# Minibinder design against the antitoxin SocA-like Panacea domain-containing protein from Cytophagales

Target sequence: MENALAVANFFIKKSFDTGEPVTNMKLVKLVYIAHGWYLGLSGQPLLSEPVEAWKYGPVVPSVYYSFKDFGGDAIRQMATGFNSNEMAPVTLTDAELVPFLEKIWEVYGQYSGIDLSAMTHQDNTPWKMVWDTQGKHTNNVIIPNDLIKEYYQKLVNAPHATQSA

Starting binder sequence: QMESFSRKLLEIYNDVMRENPGMPADEAASIAVDRLFDEAGVTADNPGHFKLDDDVKRFIENLLFGGDDDQ

Predicted starting complex, target first:
Amino acid sequence: MENALAVANFFIKKSFDTGEPVTNMKLVKLVYIAHGWYLGLSGQPLLSEPVEAWKYGPVVPSVYYSFKDFGGDAIRQMATGFNSNEMAPVTLTDAELVPFLEKIWEVYGQYSGIDLSAMTHQDNTPWKMVWDTQGKHTNNVIIPNDLIKEYYQKLVNAPHATQSA
Amino acid sequence: QMESFSRKLLEIYNDVMRENPGMPADEAASIAVDRLFDEAGVTADNPGHFKLDDDVKRFIENLLFGGDDDQ
Repeated sequence: MENALAVANFFIKKSFDTGEPVTNMKLVKLVYIAHGWYLGLSGQPLLSEPVEAWKYGPVVPSVYYSFKDFGGDAIRQMATGFNSNEMAPVTLTDAELVPFLEKIWEVYGQYSGIDLSAMTHQDNTPWKMVWDTQGKHTNNVIIPNDLIKEYYQKLVNAPHATQSA
Repeated sequence: QMESFSRKLLEIYNDVMRENPGMPADEAASIAVDRLFDEAGVTADNPGHFKLDDDVKRFIENLLFGGDDDQ
């Protein structure tokens, strides 16, 4: 499992390297989507932190709050943290995640935060199931990892896009 | 069980290594991930086997730019 800010910093670095802007909303959704695909592909959680159901979709709160001061603007700096009394950028502990996270960026990195938020708001998504039953009445309700895993496993196992006549 | 899914990625990885003896493990892993997403039909042009609903996008836009939100 990884600190959510390490995964966030990966996507911020991709934004810097490619010139594709990443806002707080976009970043939060990329981190969630990476967590969902990792659950679906490996059966194990990527993030060491829970996902919450907010009105704007699934959120990992540490990511949102770390970058909220950018508002709607492109994020221009990585998150830092203490490690043995030293402030440093938060980094991945498992370098084998890089090919996976690169693929997440390749698939989703061109989409706006609004587009990514809309994908997570669709019917039968983990957010929608929690939101409709609990989330609109109670702040910060957790979206269970098993629910997220089931959703992304269905995406992997769905028939390849059928061009039915 | 999730073994079939983890096995699928491992099988693709092993195929890549067989096709490309001596390839660095990180390069082979990248190719294997690409193949898995391609087999699932998930690409930049088709990111989830669904079409975005314009009503959902409009709802989110109203949440962000509606008259009583915090800026």

All structures and binding effects described here come from computation, not from measurement.

Step 1. The binder takes Asn46→Gln and Leu63→Met in loops and Val56→Glu and Ile60→Ser in helix 3, and predicted affinity falls. Neither the start nor the variant has a reliable placement on the target, so contacts cannot explain the drop. The start remains the parent sequence.

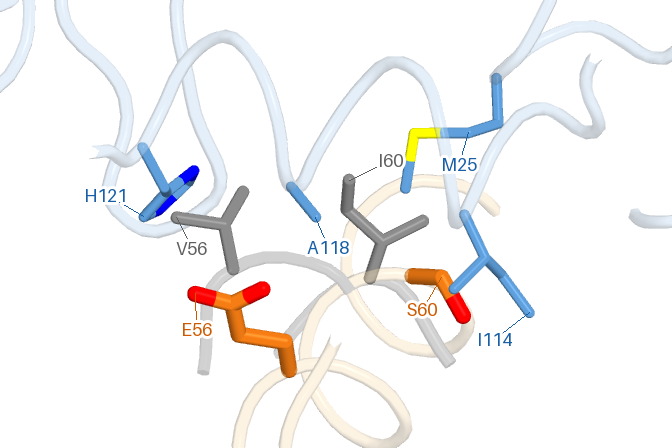
Val56→Glu and Ile60→Ser with target Met25, Ile114, Ala118 and His121, the old binder laid onto the new pose (old side chains gray, new ones orange, target residues blue). These views use one predicted model apiece and draw its polar contacts as dashes; the text follows the consensus of the predictions, so the two can differ.

Step 2. Pro47→Leu, Leu52→Phe and Leu63→Trp, all in loops, give a poorer predicted binder. Each adds hydrophobic bulk, but the binding mode stays too uncertain to say what these side chains meet. They are dropped.

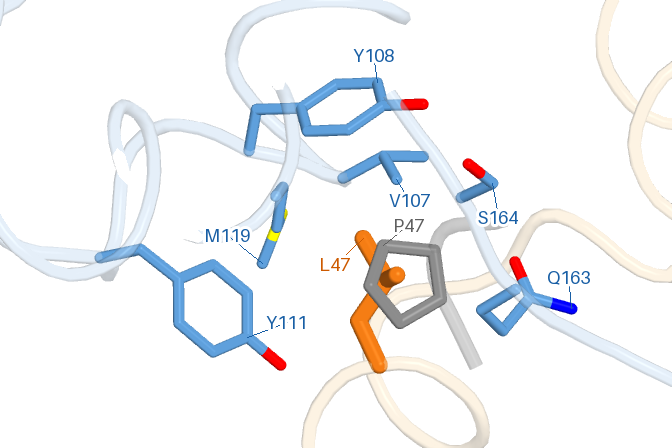
Pro47→Leu with target Val107, Tyr108, Tyr111 and Met119.

Step 3. The loop mutations Gly41→Leu, Pro47→Lys and Asp53→Ala are predicted to diminish binding. Replacing glycine and proline can alter a loop's shape, though without a dependable model of the complex this is only a possible cause. The parent sequence stays.

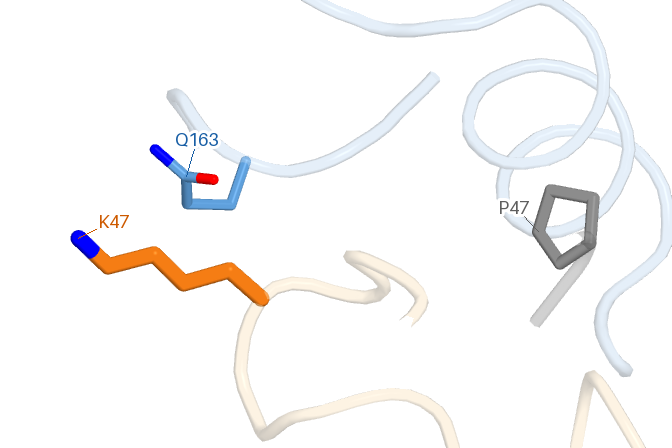
Pro47→Lys with target Gln163, the old binder laid onto the new pose.

Step 4. With Ser6→Arg and Val42→Arg, predicted binding is reduced. Both put a long, positive side chain in a loop. The binder still has no well-defined position from which to read a reason, and neither is kept.

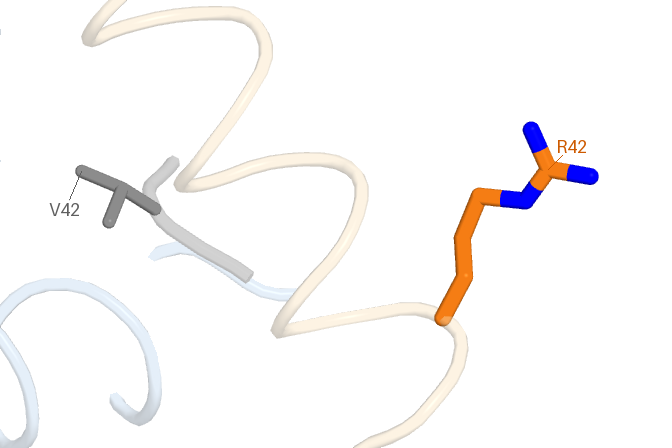
Val42→Arg, the old binder laid onto the new pose, with no target residue near enough to draw.

Step 5. Met2→Lys near the N-terminus and Ser30→Asp in helix 2 are expected to reduce affinity. The docking remains unresolved, leaving the effect of the added charges unexplained. Both are discarded.

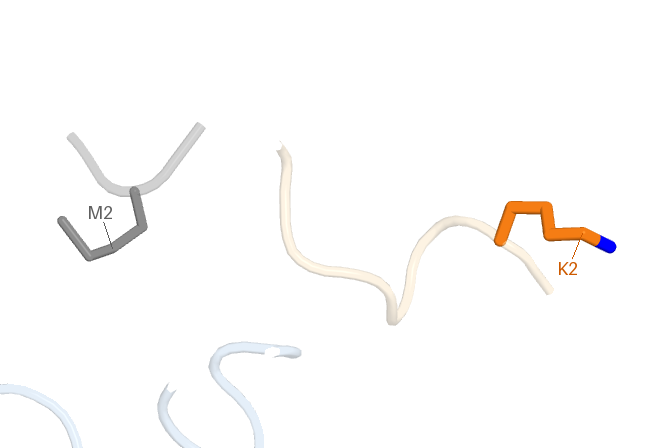
Met2→Lys, the old binder laid onto the new pose, with no target residue in drawing range.

Step 6. Ala29→Glu and Val33→Leu are made in helix 2, and predicted affinity rises. The binder now has a credible pose, in which Glu29 rests on target Pro99 and Leu33 on target Pro99 and Phe100. Leucine reaches farther than valine and generally favors a helix, which may suit this nonpolar patch, but the two mutations are not tested apart. The variant becomes the parent sequence.

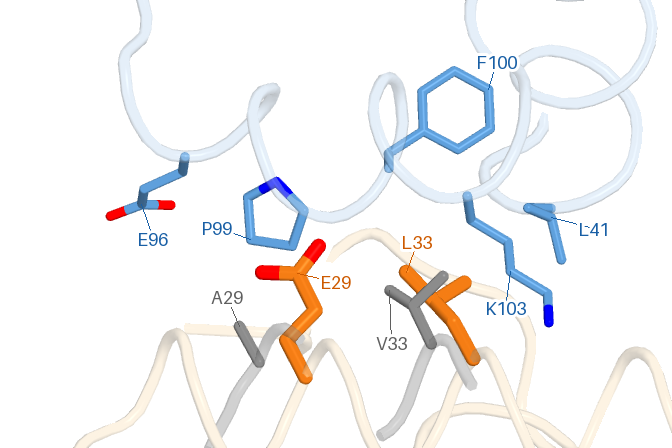
Val33→Leu and Ala29→Glu with target Leu41, Glu96, Pro99, Phe100 and Lys103.

Step 7. Phe5→Arg and Leu64→Glu, in loops at opposite ends of the chain, are predicted to boost binding. Phe5 lay against target Tyr38, Leu41 and Ser42, whereas Arg5 only grazes the last two. Leu64 covered target Met25, Tyr56 and Ile114, while Glu64 makes a backbone hydrogen bond to target Tyr56. Both positions give up hydrophobic packing, but the binder's Phe65 now settles on target Asn24, Met25 and Tyr56, so a better-seated tail may account for the gain. Both are carried forward.

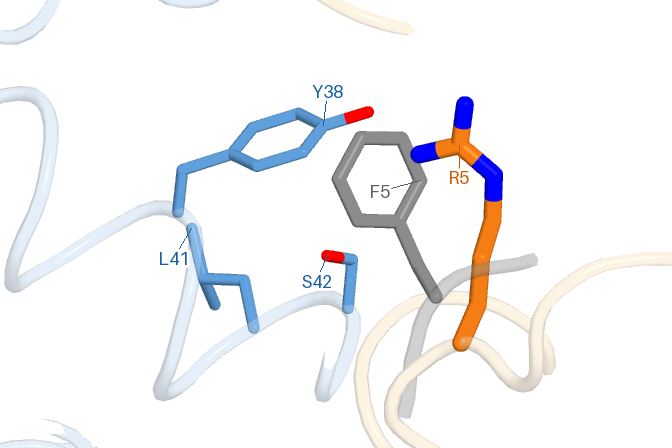
Phe5→Arg with target Tyr38, Leu41 and Ser42.

Step 8. Glu39→Arg and Ala40→Leu in helix 2, with Phe59→Tyr and Ile60→Val in helix 3, make a better predicted binder. Position 39 only skims the target's C-terminal tail before and after. Ala40 hardly reached target Leu155 and His160, but Leu40 packs against target Trp37 and Val156, a good chemical match. Tyr59 meets target His121, where Phe59 had no lasting partner. Val60 loses target Met25 and retains Ile114, Ser117, Ala118 and His121.

Elsewhere, binder His49 gains target Tyr151 and Leu155, binder Leu36 loses its packing on target Leu41, and backbone hydrogen bonds from binder Pro47 and Gly67 to target Tyr108 and Tyr64, respectively, disappear. The new packing plausibly outweighs these losses. All four mutations enter the parent sequence, with the credit shared.

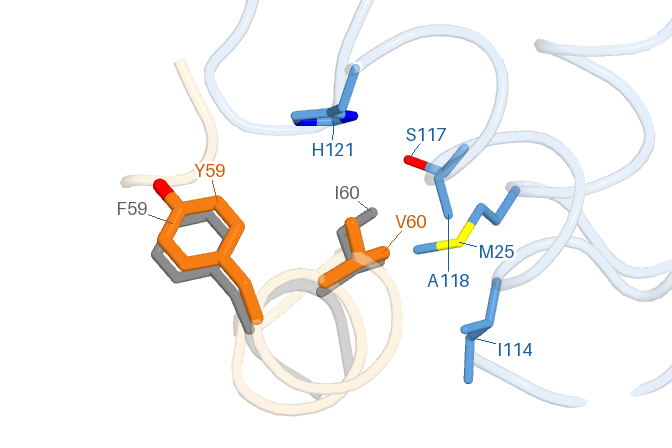
Ile60→Val and Phe59→Tyr with target Met25, Ile114, Ser117, Ala118 and His121.

Step 9. Arg5→Asn and Glu64→Ile in the loops, Arg39→Trp in helix 2 and Lys57→Trp in helix 3 are introduced together, and predicted affinity falls sharply. The variant can no longer be placed with confidence. In the parent sequence, Arg5 and Arg39 make only glancing contacts, Glu64 has its backbone bond to target Tyr56, and Lys57 forms a salt bridge with target Asp115. Tryptophan cannot supply that charge, a likely cost, though the other mutations may contribute. None is kept.

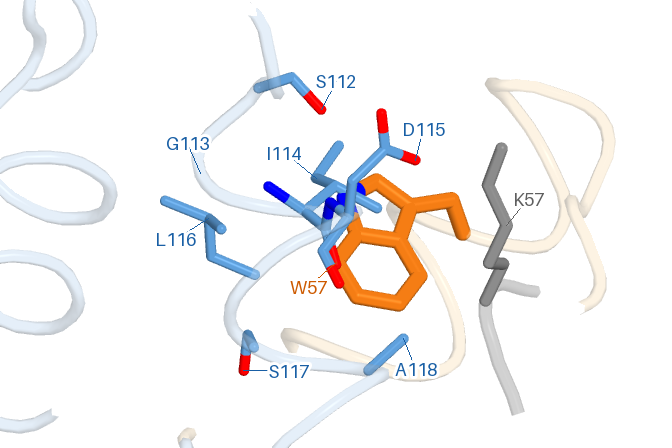
Lys57→Trp with target Ile114, Asp115 and their neighbors, the variant laid onto the earlier design's pose.

Step 10. Gln1→Met at the N-terminus and Asp26→Glu in helix 2 leave predicted binding essentially unchanged. Gln1 packed against target Glu96 and made a backbone hydrogen bond to it, while Met1 merely brushes target Tyr38. The longer Glu26 makes fuller contact with target Pro99 than Asp26 did, and binder Leu33 loses target Lys103. These shifts may cancel or simply matter little. The parent sequence is retained.

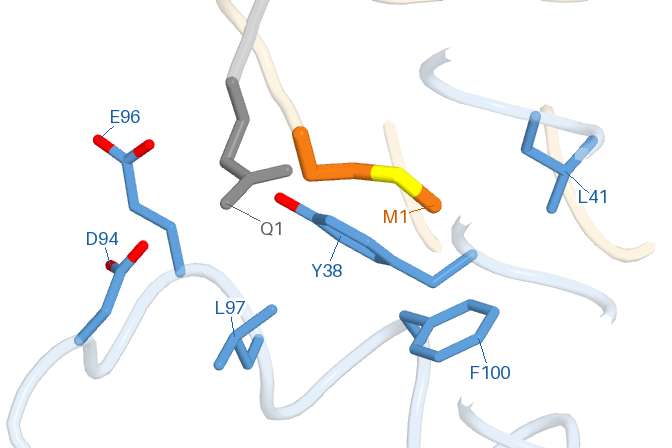
Gln1→Met with target Tyr38, Leu41, Glu96 and Phe100.

Step 11. Leu40→Ala in helix 2 and Val60→Phe in helix 3 yield a much poorer predicted binder. Alanine gives up target Trp37 and Val156 for faint contact with Leu155 and His160. Phe60 has the same partners as Val60, so its ring gains nothing and may crowd the helix. Binder Lys57 loses its salt bridge to target Asp115 and binder His49 loses target Tyr151, although binder Leu36 regains target Leu41. Either mutation could be responsible, and both are rejected.

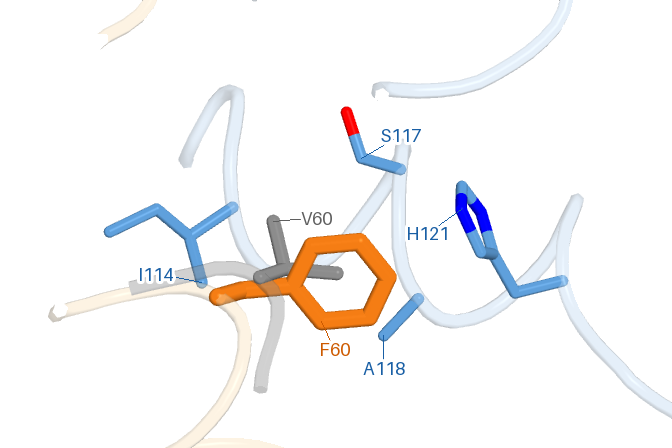
Val60→Phe with target Ile114, Ser117, Ala118 and His121.

Step 12. Gln1→Ser and Met2→Leu at the N-terminus, plus Lys57→Arg in helix 3, are expected to enhance affinity. Ser1 keeps only a light touch on target Glu96, without the backbone bond. Met2 had no stable contact, but Leu2 nestles against target Tyr38, Leu41, Ser42 and Phe100. Arg57 preserves the salt bridge to target Asp115, and binder His49 loses target Tyr151. Leucine covering a largely hydrophobic patch is the likeliest benefit, though it is not isolated. All three are adopted.

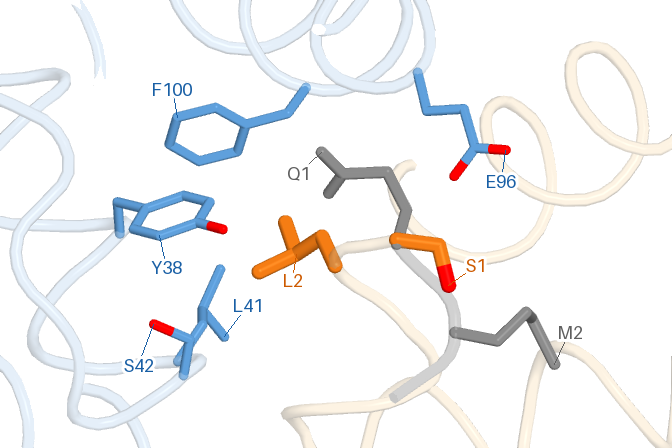
Met2→Leu and Gln1→Ser with target Tyr38, Leu41, Ser42, Glu96 and Phe100, the old binder laid onto the new pose.

Step 13. After Asp26→Arg in helix 2 and Glu61→Arg in helix 3, predicted affinity holds about level. Arg26 lies on target Val98 and Pro99, where Asp26 only grazed Pro99, and Arg61 leans on target Ile114 as Glu61 did. Neither forms a salt bridge, which may be why reversing their charges has so little effect. The parent sequence stands.

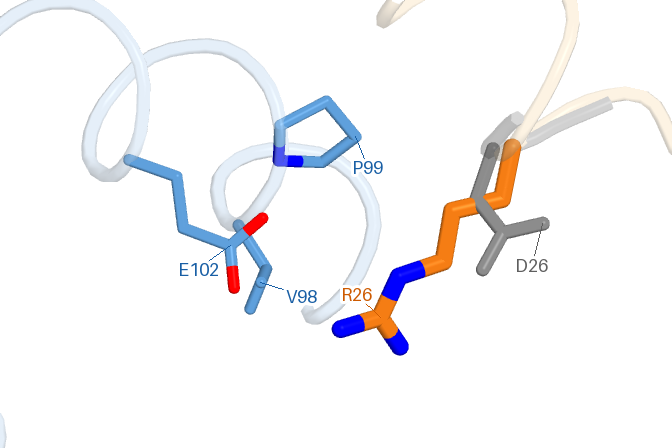
Asp26→Arg with target Val98, Pro99 and Glu102.

Step 14. Met17→Lys in helix 1 and Asp45→Lys in the loop after helix 2 make no appreciable difference to predicted binding. Position 17 has no persistent target contact with either residue, and position 45 only skims target Tyr111 with either charge. Both seem peripheral, and the mutations are left out.

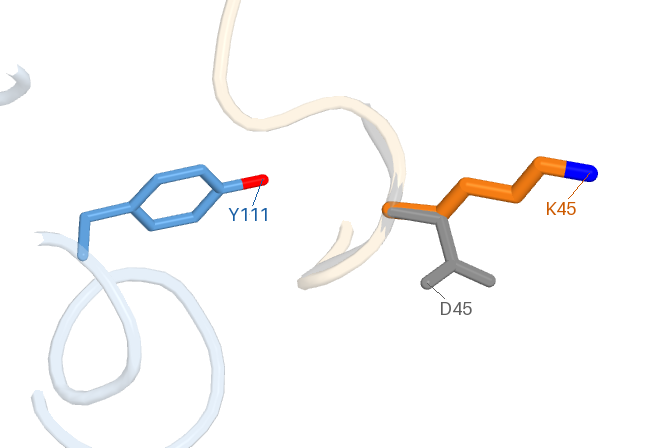
Asp45→Lys with target Tyr111.

Step 15. Ser6→Thr in the N-terminal loop and Leu33→Phe in helix 2 are predicted to diminish binding greatly. Like Ser6, Thr6 packs on target Leu41 and hydrogen-bonds to its backbone. Like Leu33, Phe33 sits on target Pro99, Phe100 and Lys103. Far away, binder Phe65 gains a backbone bond to target Tyr56 and binder Leu63 loses target Lys55. These contacts do not explain so large a drop, though extra bulk in a snug site is one possibility. Ser6 and Leu33 stay.

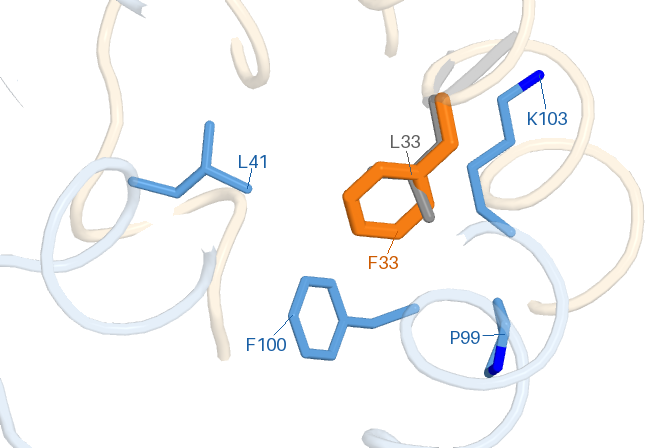
Leu33→Phe with target Leu41, Pro99, Phe100 and Lys103.

Step 16. With the loop mutations Glu3→Arg and Ala44→Pro, predicted binding is improved. Position 3 has no steady partner either way. Ala44 offered a backbone hydrogen bond to target Tyr111; Pro44 keeps it, adds one to target Gln110 and packs against target Glu106 and Val107. Binder Lys8 also reaches target Val156. Proline may stiffen the loop in a shape that fits, although an indirect effect of Arg3 cannot be excluded. Both join the parent sequence.

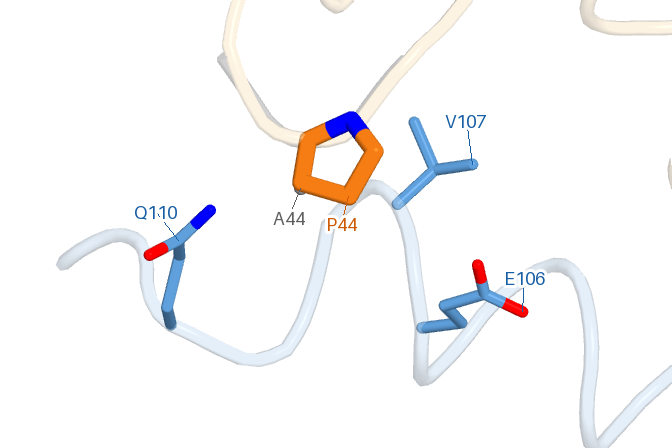
Ala44→Pro with target Glu106, Val107 and Gln110.

Step 17. Ser1→Met, Asp45→Ser and Pro47→Ser in loops, with Leu36→Ala in helix 2, cause predicted affinity to fall steeply. No trustworthy pose remains. In the parent sequence, Ser1 rests on target Glu96, while Leu36 and Asp45 just brush target Leu41 and Tyr111, respectively. Pro47 does more, packing against target Tyr108, Tyr111 and Met119, with a backbone bond to Tyr108. Since changes at positions 1 and 45 were tolerated earlier, losing the proline ring is a reasonable suspect, but Ala36 could also weaken the binder's fold. All four are discarded.

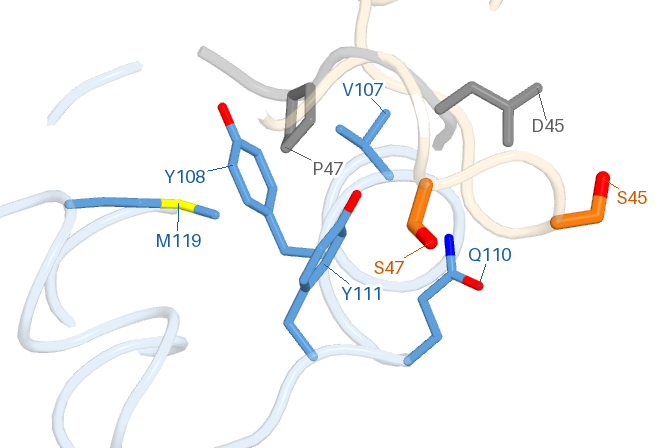
Pro47→Ser and Asp45→Ser with target Val107, Tyr108, Gln110, Tyr111 and Met119, the variant laid onto the earlier design's pose.

Step 18. Leu40→Ile in helix 2 and Val56→Trp in helix 3 give about the same predicted affinity. Ile40 covers target Trp37 and Val156 as Leu40 did. Trp56 keeps valine's contacts with target Ala118 and His121, reaches Ser117 and hydrogen-bonds to His121. At the chain ends, binder Ser1 and Asp69 gain backbone bonds to target Glu96 and Lys55, respectively, and binder Asp68 pairs with target Lys68. However, binder Leu52 and Val60 lose target Ala118, and binder Tyr59 loses target His121, suggesting that the large ring takes over surface its neighbors already covered. Neither mutation is kept.

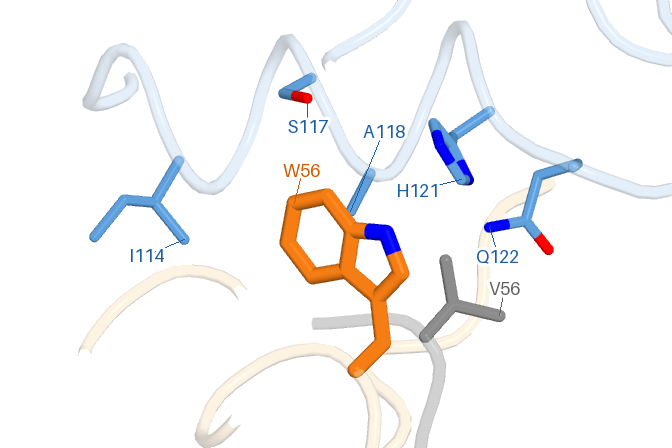
Val56→Trp with target Ile114, Ser117, Ala118, His121 and Gln122.

Step 19. Asp26→Glu in helix 2 and Asp70→Gln in the C-terminal tail leave predicted binding much as it was. Glu26 again sits more fully on target Pro99, and Gln70 grazes target Trp54 and Asn139, where Asp70 had no regular partner. Such edge contacts appear to add little, and the parent sequence is unchanged.

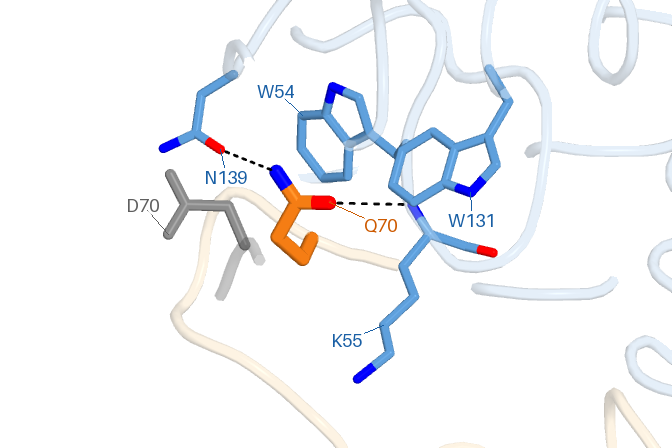
Asp70→Gln with target Trp54, Lys55, Trp131 and Asn139.

The best design overall comes from step 16 and carries the mutations of steps 6, 7, 8, 12 and 16. It is a far better predicted binder than the start, with a confidently modelled interface.

Final binder sequence: SLRSRSRKLLEIYNDVMRENPGMPADEAESIALDRLFDRLGVTPDNPGHFKLDDDVRRYVENLEFGGDDDQ

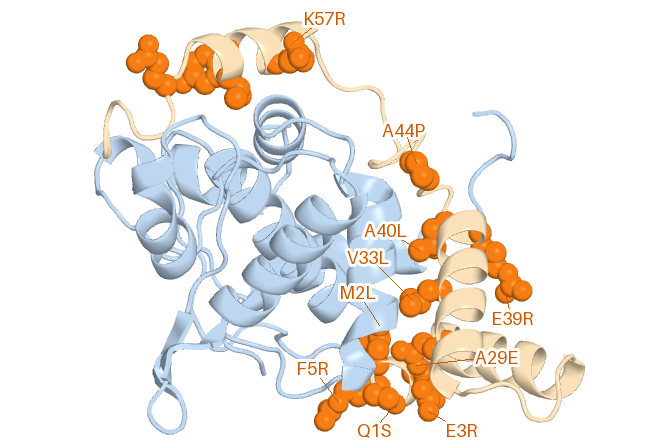
The whole final complex, with the target pale blue, the binder pale orange and side chains that differ from the start as orange spheres.

The predictions favor medium-sized aliphatic side chains on the target's hydrophobic patches: binder Leu2 at target Tyr38, Leu41 and Phe100, binder Leu33 at target Pro99 and Phe100, and leucine or isoleucine at binder position 40 against target Trp37 and Val156. The unchanged binder Phe37 covers target Trp37, Leu41 and Lys103. In the loop after helix 2, they favor prolines at positions 44 and 47, which combine packing with backbone hydrogen bonds along target Glu106 to Tyr111.

Along target Ile114 to His121, the favored binder presents Leu52, compact valines at 56 and 60, and Tyr59, with lysine or arginine at 57 to pair with target Asp115. Binder Asp34 pairs with target Lys103, and the small binder Ser6 bonds to the backbone of target Leu41. In the tail, binder Phe65 covers target Met25, Tyr56 and Tyr64.

The predictions argue against phenylalanine at binder positions 33 and 60, alanine at 40, replacing Pro47 and removing the positive charge at 57, although each was tried only alongside other mutations. Changes at positions 17, 26, 45, 61 and 70 can be accommodated but bring no clear predicted gain.